The site to be bound on thymidylate synthase from Methanocaldococcus jannaschii poses a problem of mixed charge. Its helices and loops present carboxylates on one side and arginines on the other, with a few aromatic and aliphatic side chains among them, and a binder has to compensate for the water it strips from each polar group.

The target sequence is: MVLNINSFYKNCRGEFMRAVFIYHKNNQRMEKFYKNLLNEPDFCRICDDCYNCRGNWTFKNNVKNIVIEEVYEEFVDNPYDYLPELPEGDICIAQLHEDLLYELPLLLKEKGYKALIVPSETPHDLSLALRRDLKRVCSNYNIEFENPKPFCSLEKKEGNEYINKFIDYFKIGKPELEIEVENGLIKDVKVKISAPCGETYYIAKRLKGKAIDDLKEEIANAHHNYPCLASMEMDKELGDTILHKAGYIAFEVVEKALKK

The starting nanobody is: EVKLVESGGGLVQPGGSLRLSCAASGFKFDRYSMGWYRQTPGKQRDLVADITRNGETEYGDSVKGRFTISRDNTKNTVYLQMNSLKPEDTAVYYCAANHHRYPEGFDYWGQGTQVTVSS

This is the structural model for those sequences.
Amino acid sequence: MVLNINSFYKNCRGEFMRAVFIYHKNNQRMEKFYKNLLNEPDFCRICDDCYNCRGNWTFKNNVKNIVIEEVYEEFVDNPYDYLPELPEGDICIAQLHEDLLYELPLLLKEKGYKALIVPSETPHDLSLALRRDLKRVCSNYNIEFENPKPFCSLEKKEGNEYINKFIDYFKIGKPELEIEVENGLIKDVKVKISAPCGETYYIAKRLKGKAIDDLKEEIANAHHNYPCLASMEMDKELGDTILHKAGYIAFEVVEKALKK
Amino acid sequence: EVKLVESGGGLVQPGGSLRLSCAASGFKFDRYSMGWYRQTPGKQRDLVADITRNGETEYGDSVKGRFTISRDNTKNTVYLQMNSLKPEDTAVYYCAANHHRYPEGFDYWGQGTQVTVSS
């Protein structure tokens, strides 16, 4: 019997979660989300004076990636020319050609997956029509489905048992911070949940020692200096760019933490 | 060569019904989402209804509960059943097809069919 206590949470056999990232070759955004969870020493190279603000953790035994060849044709008549047999897993994070995404839920059901997350970092990552079809098919298979736009907007929802566990286990999604303030200055910033790109750790570093009464410029500068990779293209559904949405989330998260 | 040909429009009294049809050719119909849009002079085209290639539907707020979109992939045809028609439904109705990802692109448009609701 494995005891389920906080000190063993990430390595507890009964709390183990397996995530599979599947994406096309050269998809830098999806690769970054996957590599963020590996936390290899070379993942973040922004600071000359790095003190390892991310800490020493890894999910390398919990995550796998599957890199699919680029699809150049408009239609894929046989998705299995591209899609491999899936490994065992609990949750799939995917960004693929439309015809491959239409087939993916069946593969997930056959392997016992419980959830599918399709992040949109550009306006073109998932059509509204496909989103509706995926939601319906996944519901029919008892697979939870989310299309966060951007990925760092993913938050817990009633009814999303496995996606909620994903957020809690991997500590990624819509960011959550704890901020300790002393004499109007930020003394410490603890990252509870990071944006899937890892930006939140960089923001936390940039905030230490700053005065709380004018953080807007510092957050904006941190967001622009970090390689978020979200699109600057106008998204009609949002009425704004996805990059701007990610920036507003970063600001909102800090403001929320300061009110505590 | 791609064609979308609307039919079934006309003049009808308030409270009446019409069924619009859109016959499609020249593309892989079952790979496209299909939709009906309408336009009054001087205004932009508004979504009336759309239907995904798997049959999931969406409706504009002003027609929800009164209009029904459907498709028949064996006949390459999309339909709009319009019930409880109102003068405000008077417009040119266009069939559209979209394969590409959102936003805003429609790959193909029909020529339109006039619907007039008048007492």
């Amino acid at each position: 019997m494995v005891l389920n206590i906080n000190s063993f949470y990430k390595n507890c056999r009964g709390e183990f979660m397996r995530a599979v990232f599947i994406y096309h070759k050269n998809n830098q955004r999806m690769e970054k989300f996957y590599k963020n969870l590996l936390n290899e020493p070379d993942f973040c190279r922004i600071c000359d004076d790095c003190y390892n603000c991310r800490g020493n953790w890894t999910f390398k035994n919990n995550v796998k990636n599957i890199v699919i060849e680029e699809v150049y044709e408009e239609f894929v008549d046989n998705p299995y020319d591209y899609l491999p047999e899936l490994p065992e897993g609990d949750i799939c994070i995917a960004q693929l050609h439309e015809d491959l995404l239409y087939e993916l839920p069946l593969l997930l059901k056959e392997k016992g997956y419980k959830a599918l997350i399709v992040p949109s970092e550009t306006p073109h990552d998932l059509s509204l029509a496909l989103r509706r079809d995926l939601k319906r098919v996944c519901s029919n298979y008892n697979i939870e489905f989310e299309n966060p736009k951007p990925f760092c907007s993913l938050e817990k929802k009633e009814g999303n048992e496995y996606i909620n566990k994903f957020i809690d286990y991997f500590k990624i999604g819509k960011p959550e911070l704890e901020i300790e303030v002393e004499n109007g200055l930020i003394k410490d910033v603890k990252v509870k949940i990071s944006a899937p790109c890892g930006e939140t750790y960089y923001i936390a570093k940039r905030l230490k020692g700053k005065a709380i009464d004018d953080l807007k410029e510092e957050i904006a500068n941190a967001h622009h200096n970090y390689p978020c990779l979200a699109s600057m293209e106008m998204d009609k559904e949002l009425g704004d760019t996805i990059l701007h949405k990610a920036g507003y989330i970063a600001f909102e998260v800090v403001e929320k933490a300061l009110k505590k | 060569e791609v064609k979308l040909v609307e039919s079934g429009g006309g003049l009808v009294q308030p409270g009446g019904s019409l069924r619009l049809s859109c016959a499609a050719s020249g593309f892989k119909f079952d790979r496209y989402s299909m939709g009906w849009y309408r336009q009054t002079p001087g205004k932009q085209r508004d979504l009336v209804a759309d239907i995904t290639r798997n049959g999931e539907t969406e409706y504009g707020d002003s027609v929800k509960g009164r209009f029904t979109i459907s498709r028949d992939n064996t006949k390459n045809t999309v339909y709009l059943q319009m019930n409880s028609l109102k003068p405000e439904d008077t417009a040119v109705y266009y069939c559209a097809a979209n394969h590409h990802r959102y936003p805003e692109g429609f790959d193909y448009w029909g020529q339109g069919t006039q619907v007039t609701v008048s007492s």

Every structure and outcome here is computed, and none has been tested at the bench. Residues are numbered sequentially along each chain, without an antibody scheme, and the baseline is the best design so far.

The first mutant puts histidine in place of Asn54, a CDR2 residue that lies against the target's Tyr102 and Asp133 and hydrogen-bonds to the latter through its backbone. As a result, predicted affinity falls sharply. No reliable pose emerges, so I can only suggest that the ring is too bulky here. Asn54 stays.

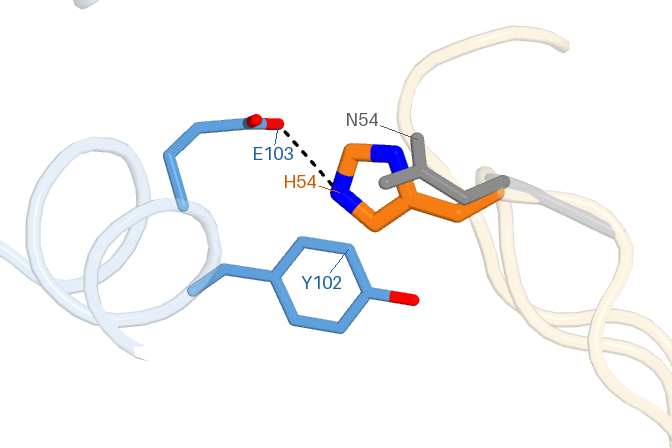
Histidine in place of Asn54 is shown with target Tyr102 and Glu103, the old binder overlaid on the new pose, with the old side chain gray, the new one orange and target residues blue. The close-ups each come from a single predicted structure, whose polar contacts are dashed; the text follows the consensus of the predictions, so the two can differ.

Next come alanine in place of Ser33 in CDR1 and methionine in place of Arg101 in CDR3. The serine grazes target Ala129, and the arginine grazes target Glu98 and His124. Swapped into the baseline, the pair boosts predicted binding and is carried forward. Ala33 remains marginal, while Met101 settles against target Ala129. That nonpolar contact may help, but neither substitution can be credited alone.

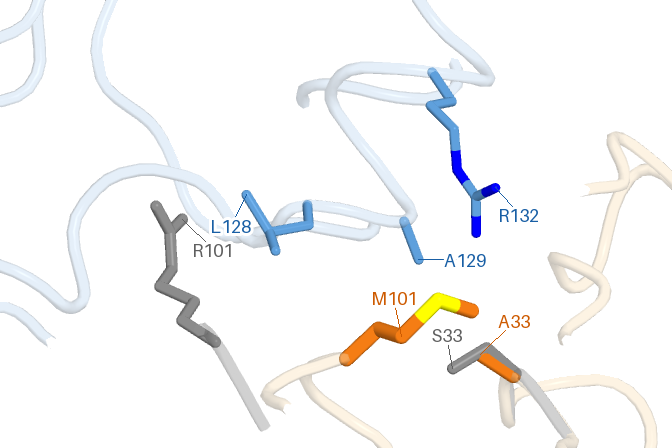
Alanine in place of Ser33 and methionine in place of Arg101 are overlaid on the old binder, with target Leu128, Ala129 and Arg132.

Lysine in place of Gly55 alters a CDR2 residue that only brushes target Asp133. The calculations indicate a roughly neutral effect on complex formation, and the baseline keeps glycine. The lysine finds no lasting partner and presumably faces solvent, although the binder's Met101 picks up target Leu128.

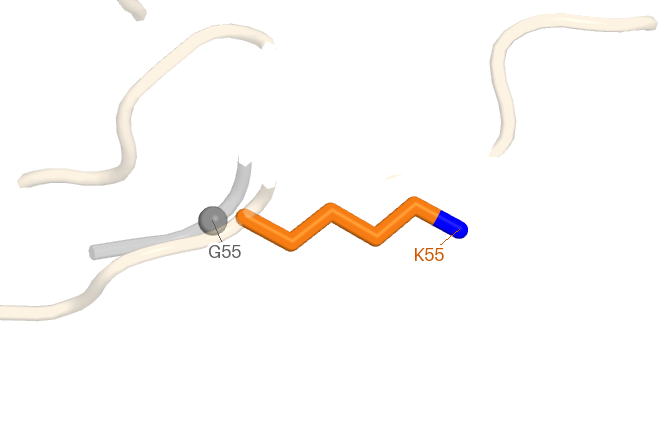
Lysine in place of Gly55 has no target residue near enough to draw.

Leucine in place of His100 removes a CDR3 ring that hydrogen-bonds to target Glu98 and rests on Ser127. Versus the baseline, this mutant is predicted to be the weaker binder, and it is dropped. Leucine hardly reaches either partner. The binder's Met101 leaves target Ala129 for His97 and Glu98, and its Arg53 gains a salt bridge to that glutamate, apparently without making up for the lost hydrogen bond.

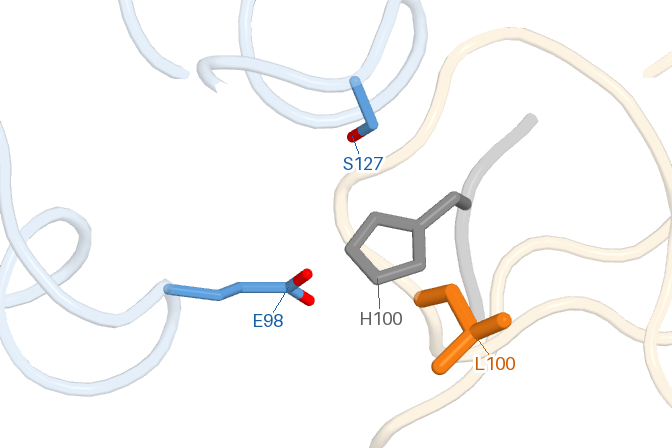
Leucine in place of His100 appears with target Glu98 and Ser127.

Valine in place of Thr52 exchanges a hydroxyl for a methyl in CDR2, where threonine nestles against target Ala129, Arg132 and Asp133 and hydrogen-bonds to the aspartate. Modelled affinity drops steeply, so threonine stays. The complex has no dependable pose, but since the two side chains are nearly the same shape, the hydroxyl is probably what matters.

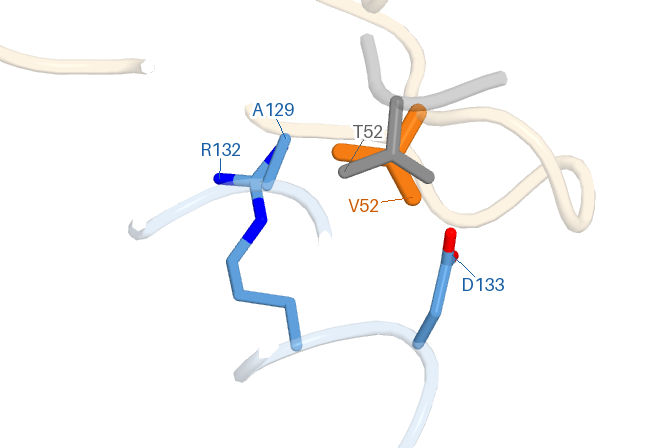
Valine in place of Thr52 appears with target Ala129, Arg132 and Asp133.

Methionine in place of the binder's Tyr102, in CDR3, replaces a residue that hydrogen-bonds to the backbone of target Pro123. In the model this probably impairs binding, and it is not kept. Methionine only skims target His124. Nearby, the binder's Pro103 gains a backbone hydrogen bond to that histidine, and Met101 trades target Ala129 for Glu74 and His97. A flexible chain may seat this loop less well than a ring does.

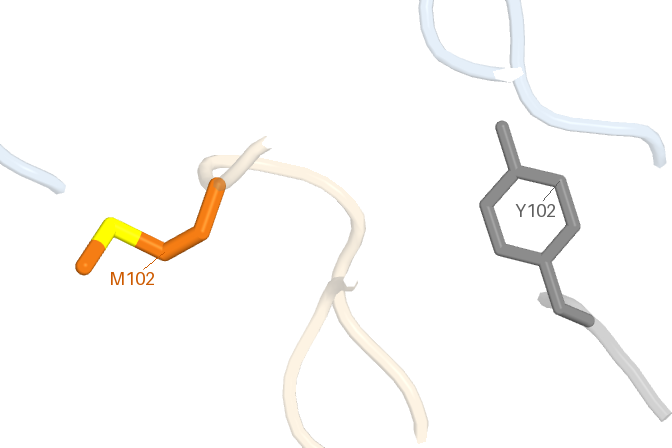
Methionine in place of binder Tyr102 is overlaid on the old binder, with no target residue near enough to draw.

Tryptophan in place of the binder's Tyr102 alters the same contact with the backbone of target Pro123. The calculations indicate that it slightly favors complex formation, and it joins the baseline. The hydrogen bond goes, but the indole spreads over target His124, Leu126 and Ser127. Broader packing seems just to outweigh the loss.

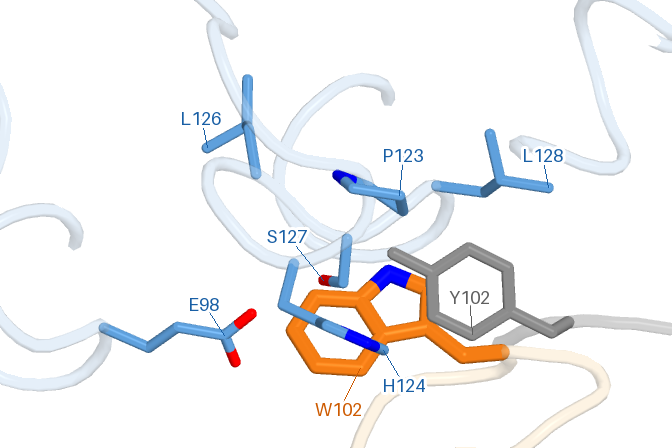
Tryptophan in place of binder Tyr102 appears with target Pro123, His124, Leu126, Ser127 and Leu128.

Tyrosine in place of His100 revisits the CDR3 histidine, which now lies against target Glu98 and Ser127 and still hydrogen-bonds to the glutamate. This mutant is expected to bind more weakly than the baseline, so histidine stays. Tyrosine preserves the packing but not the hydrogen bond, and the binder's Trp102 loses target His124, though new polar contacts form elsewhere. Leucine lacks the same bond, which suggests that the imidazole's polar geometry counts for more than bulk or aromaticity.

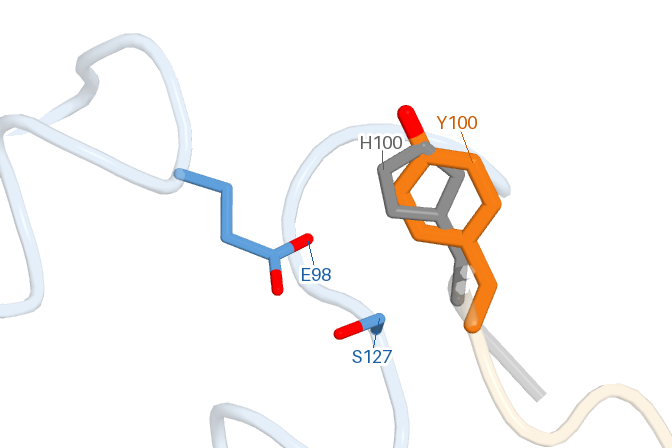
Tyrosine in place of His100 appears with target Glu98 and Ser127.

Glutamate in place of His99 changes the adjacent CDR3 residue, which touches target Glu74 and Phe75 and hydrogen-bonds to Glu74. Computed affinity decreases as a result, and the substitution is set aside. The new carboxylate hydrogen-bonds to target Ser127 but sits close to target Glu98. The pose shifts, and the binder's His100 loses its bond to that glutamate. Repulsion between like charges is the likely cause.

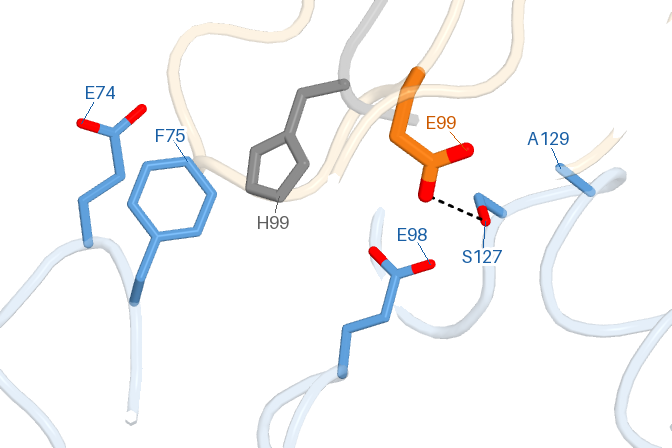
Glutamate in place of His99 appears with target Glu74, Phe75, Glu98, Ser127 and Ala129.

Asparagine in place of Arg53 shortens a CDR2 side chain that forms a salt bridge with target Asp99 and leans on target Tyr102. Introduced into the baseline, it severely impairs predicted binding, and arginine is retained. The model cannot place this mutant with confidence. Asparagine presumably lacks both the charge for the aspartate and the reach for the ring.

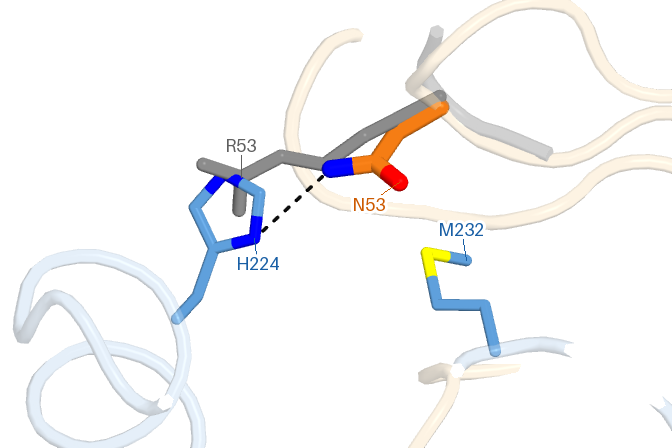
Asparagine in place of Arg53 is overlaid on the old binder, with target His224 and Met232.

Arginine in place of His99 again replaces the histidine that bonds to target Glu74 and rests on Phe75. The calculations indicate that it strongly favors complex formation, and this mutant becomes the baseline. Arginine forms salt bridges with target Glu74 and Glu98, hydrogen-bonds to the Glu74 backbone and stays against Phe75. Next door, the binder's His100 gains main-chain hydrogen bonds to the backbone of target Leu128 and Ala129. Taken with the glutamate result, this suggests an acidic niche where a long cation helps seat the loop.

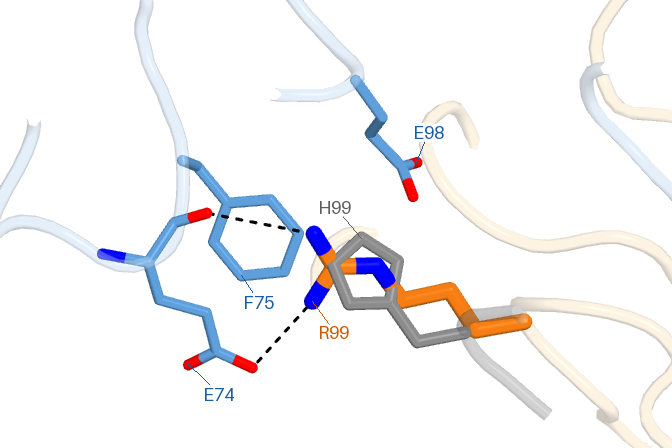
Arginine in place of His99 appears with target Glu74, Phe75 and Glu98.

Lysine in place of Asn54 returns to CDR2, where asparagine still contacts target Tyr102 and Asp133. This mutant is predicted to be a far weaker binder than the baseline and is discarded. It yields no trustworthy pose from which to read contacts. As with histidine, I suspect crowding, which even a nearby aspartate does not offset.

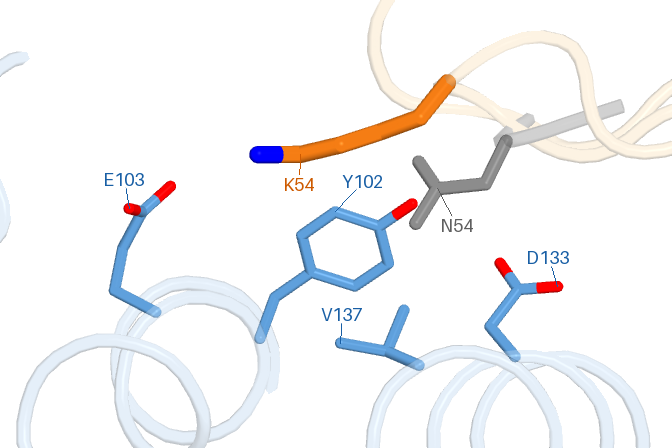
Lysine in place of Asn54 appears with target Tyr102, Glu103, Asp133 and Val137.

Glycine in place of Asn54 removes the side chain lying against target Tyr102 and Asp133 altogether. Predicted affinity increases, and glycine is carried forward. Its backbone hydrogen-bonds to target Arg136 as well as Asp133. The binder's Glu56 moves its salt bridge from target Arg136 to Arg132, and its Arg31 gains contacts with target Val76 and Asp99. A small, flexible residue probably lets the main chain fit against the helix, consistent with both larger substitutions faring badly.

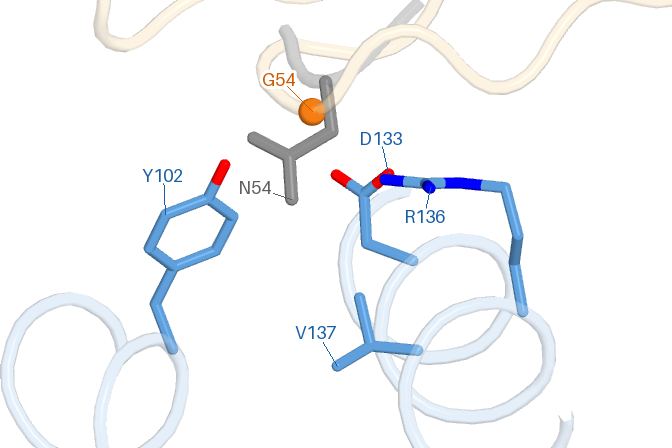
Glycine in place of Asn54 appears with target Tyr102, Asp133, Arg136 and Val137.

Lysine in place of Glu56 reverses a CDR2 charge. The glutamate lies along target Arg132 and Arg136, holding Arg132 by a salt bridge and a backbone hydrogen bond. The substitution greatly impairs modelled binding and is not kept. Lysine retains the backbone bond and the contact with Arg136 but loses the salt bridge, while the binder's Arg99 exchanges its bridge to target Glu74 for one to Asp99. A cation beside these arginines is very likely repelled.

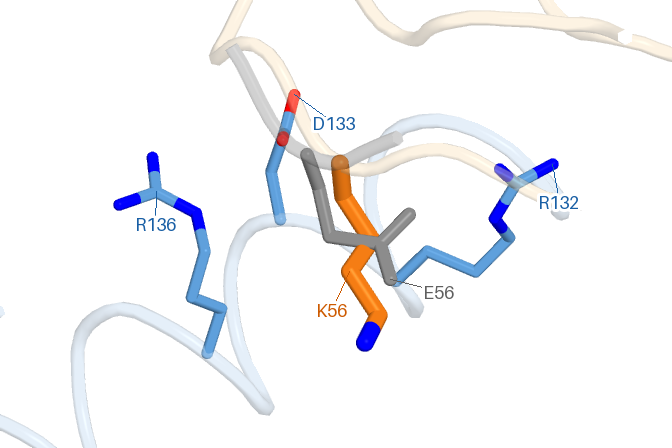
Lysine in place of Glu56 appears with target Arg132, Asp133 and Arg136.

The best design of the series carries Ala33, Gly54, Arg99, Met101 and Trp102. It ranks far above the start, and its interface is predicted with confidence.

Its sequence is: EVKLVESGGGLVQPGGSLRLSCAASGFKFDRYAMGWYRQTPGKQRDLVADITRGGETEYGDSVKGRFTISRDNTKNTVYLQMNSLKPEDTAVYYCAANRHMWPEGFDYWGQGTQVTVSS

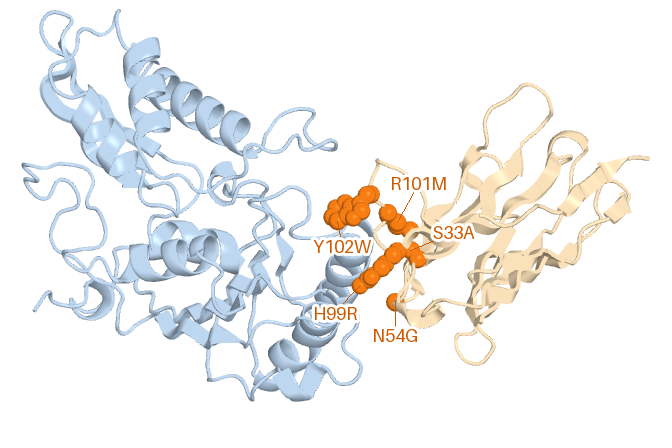
The whole final complex shows the target in pale blue and the binder in pale orange, with side chains that differ from the start as orange spheres.

The predictions favor a binder that answers this target's charges locally. On the acidic side, that means arginine at binder position 99 for target Glu74 and Glu98, and at 53 for target Asp99. CDR1's Lys28, Arg31 and Tyr32 cover target Phe75, with the basic pair also engaging Asp77, though no mutant tests them. On the basic side, the models favor the binder's Glu56 against target Arg132, accompanied by the untested Asp50 and Glu58.

Between these charges, they favor hydrogen bonds from the binder's Thr52 and His100 to target Asp133 and Glu98 respectively, glycine at 54, and an aromatic ring at binder position 102, with tryptophan slightly ahead. Met101 is supported only together with Ala33, and position 55 tolerates lysine. The things to avoid, by these predictions, are bulk at 54, an acid at 99, a cation at 56, a short neutral residue at 53, and side chains at 52 or 100 that fill the space but give up the hydrogen bond.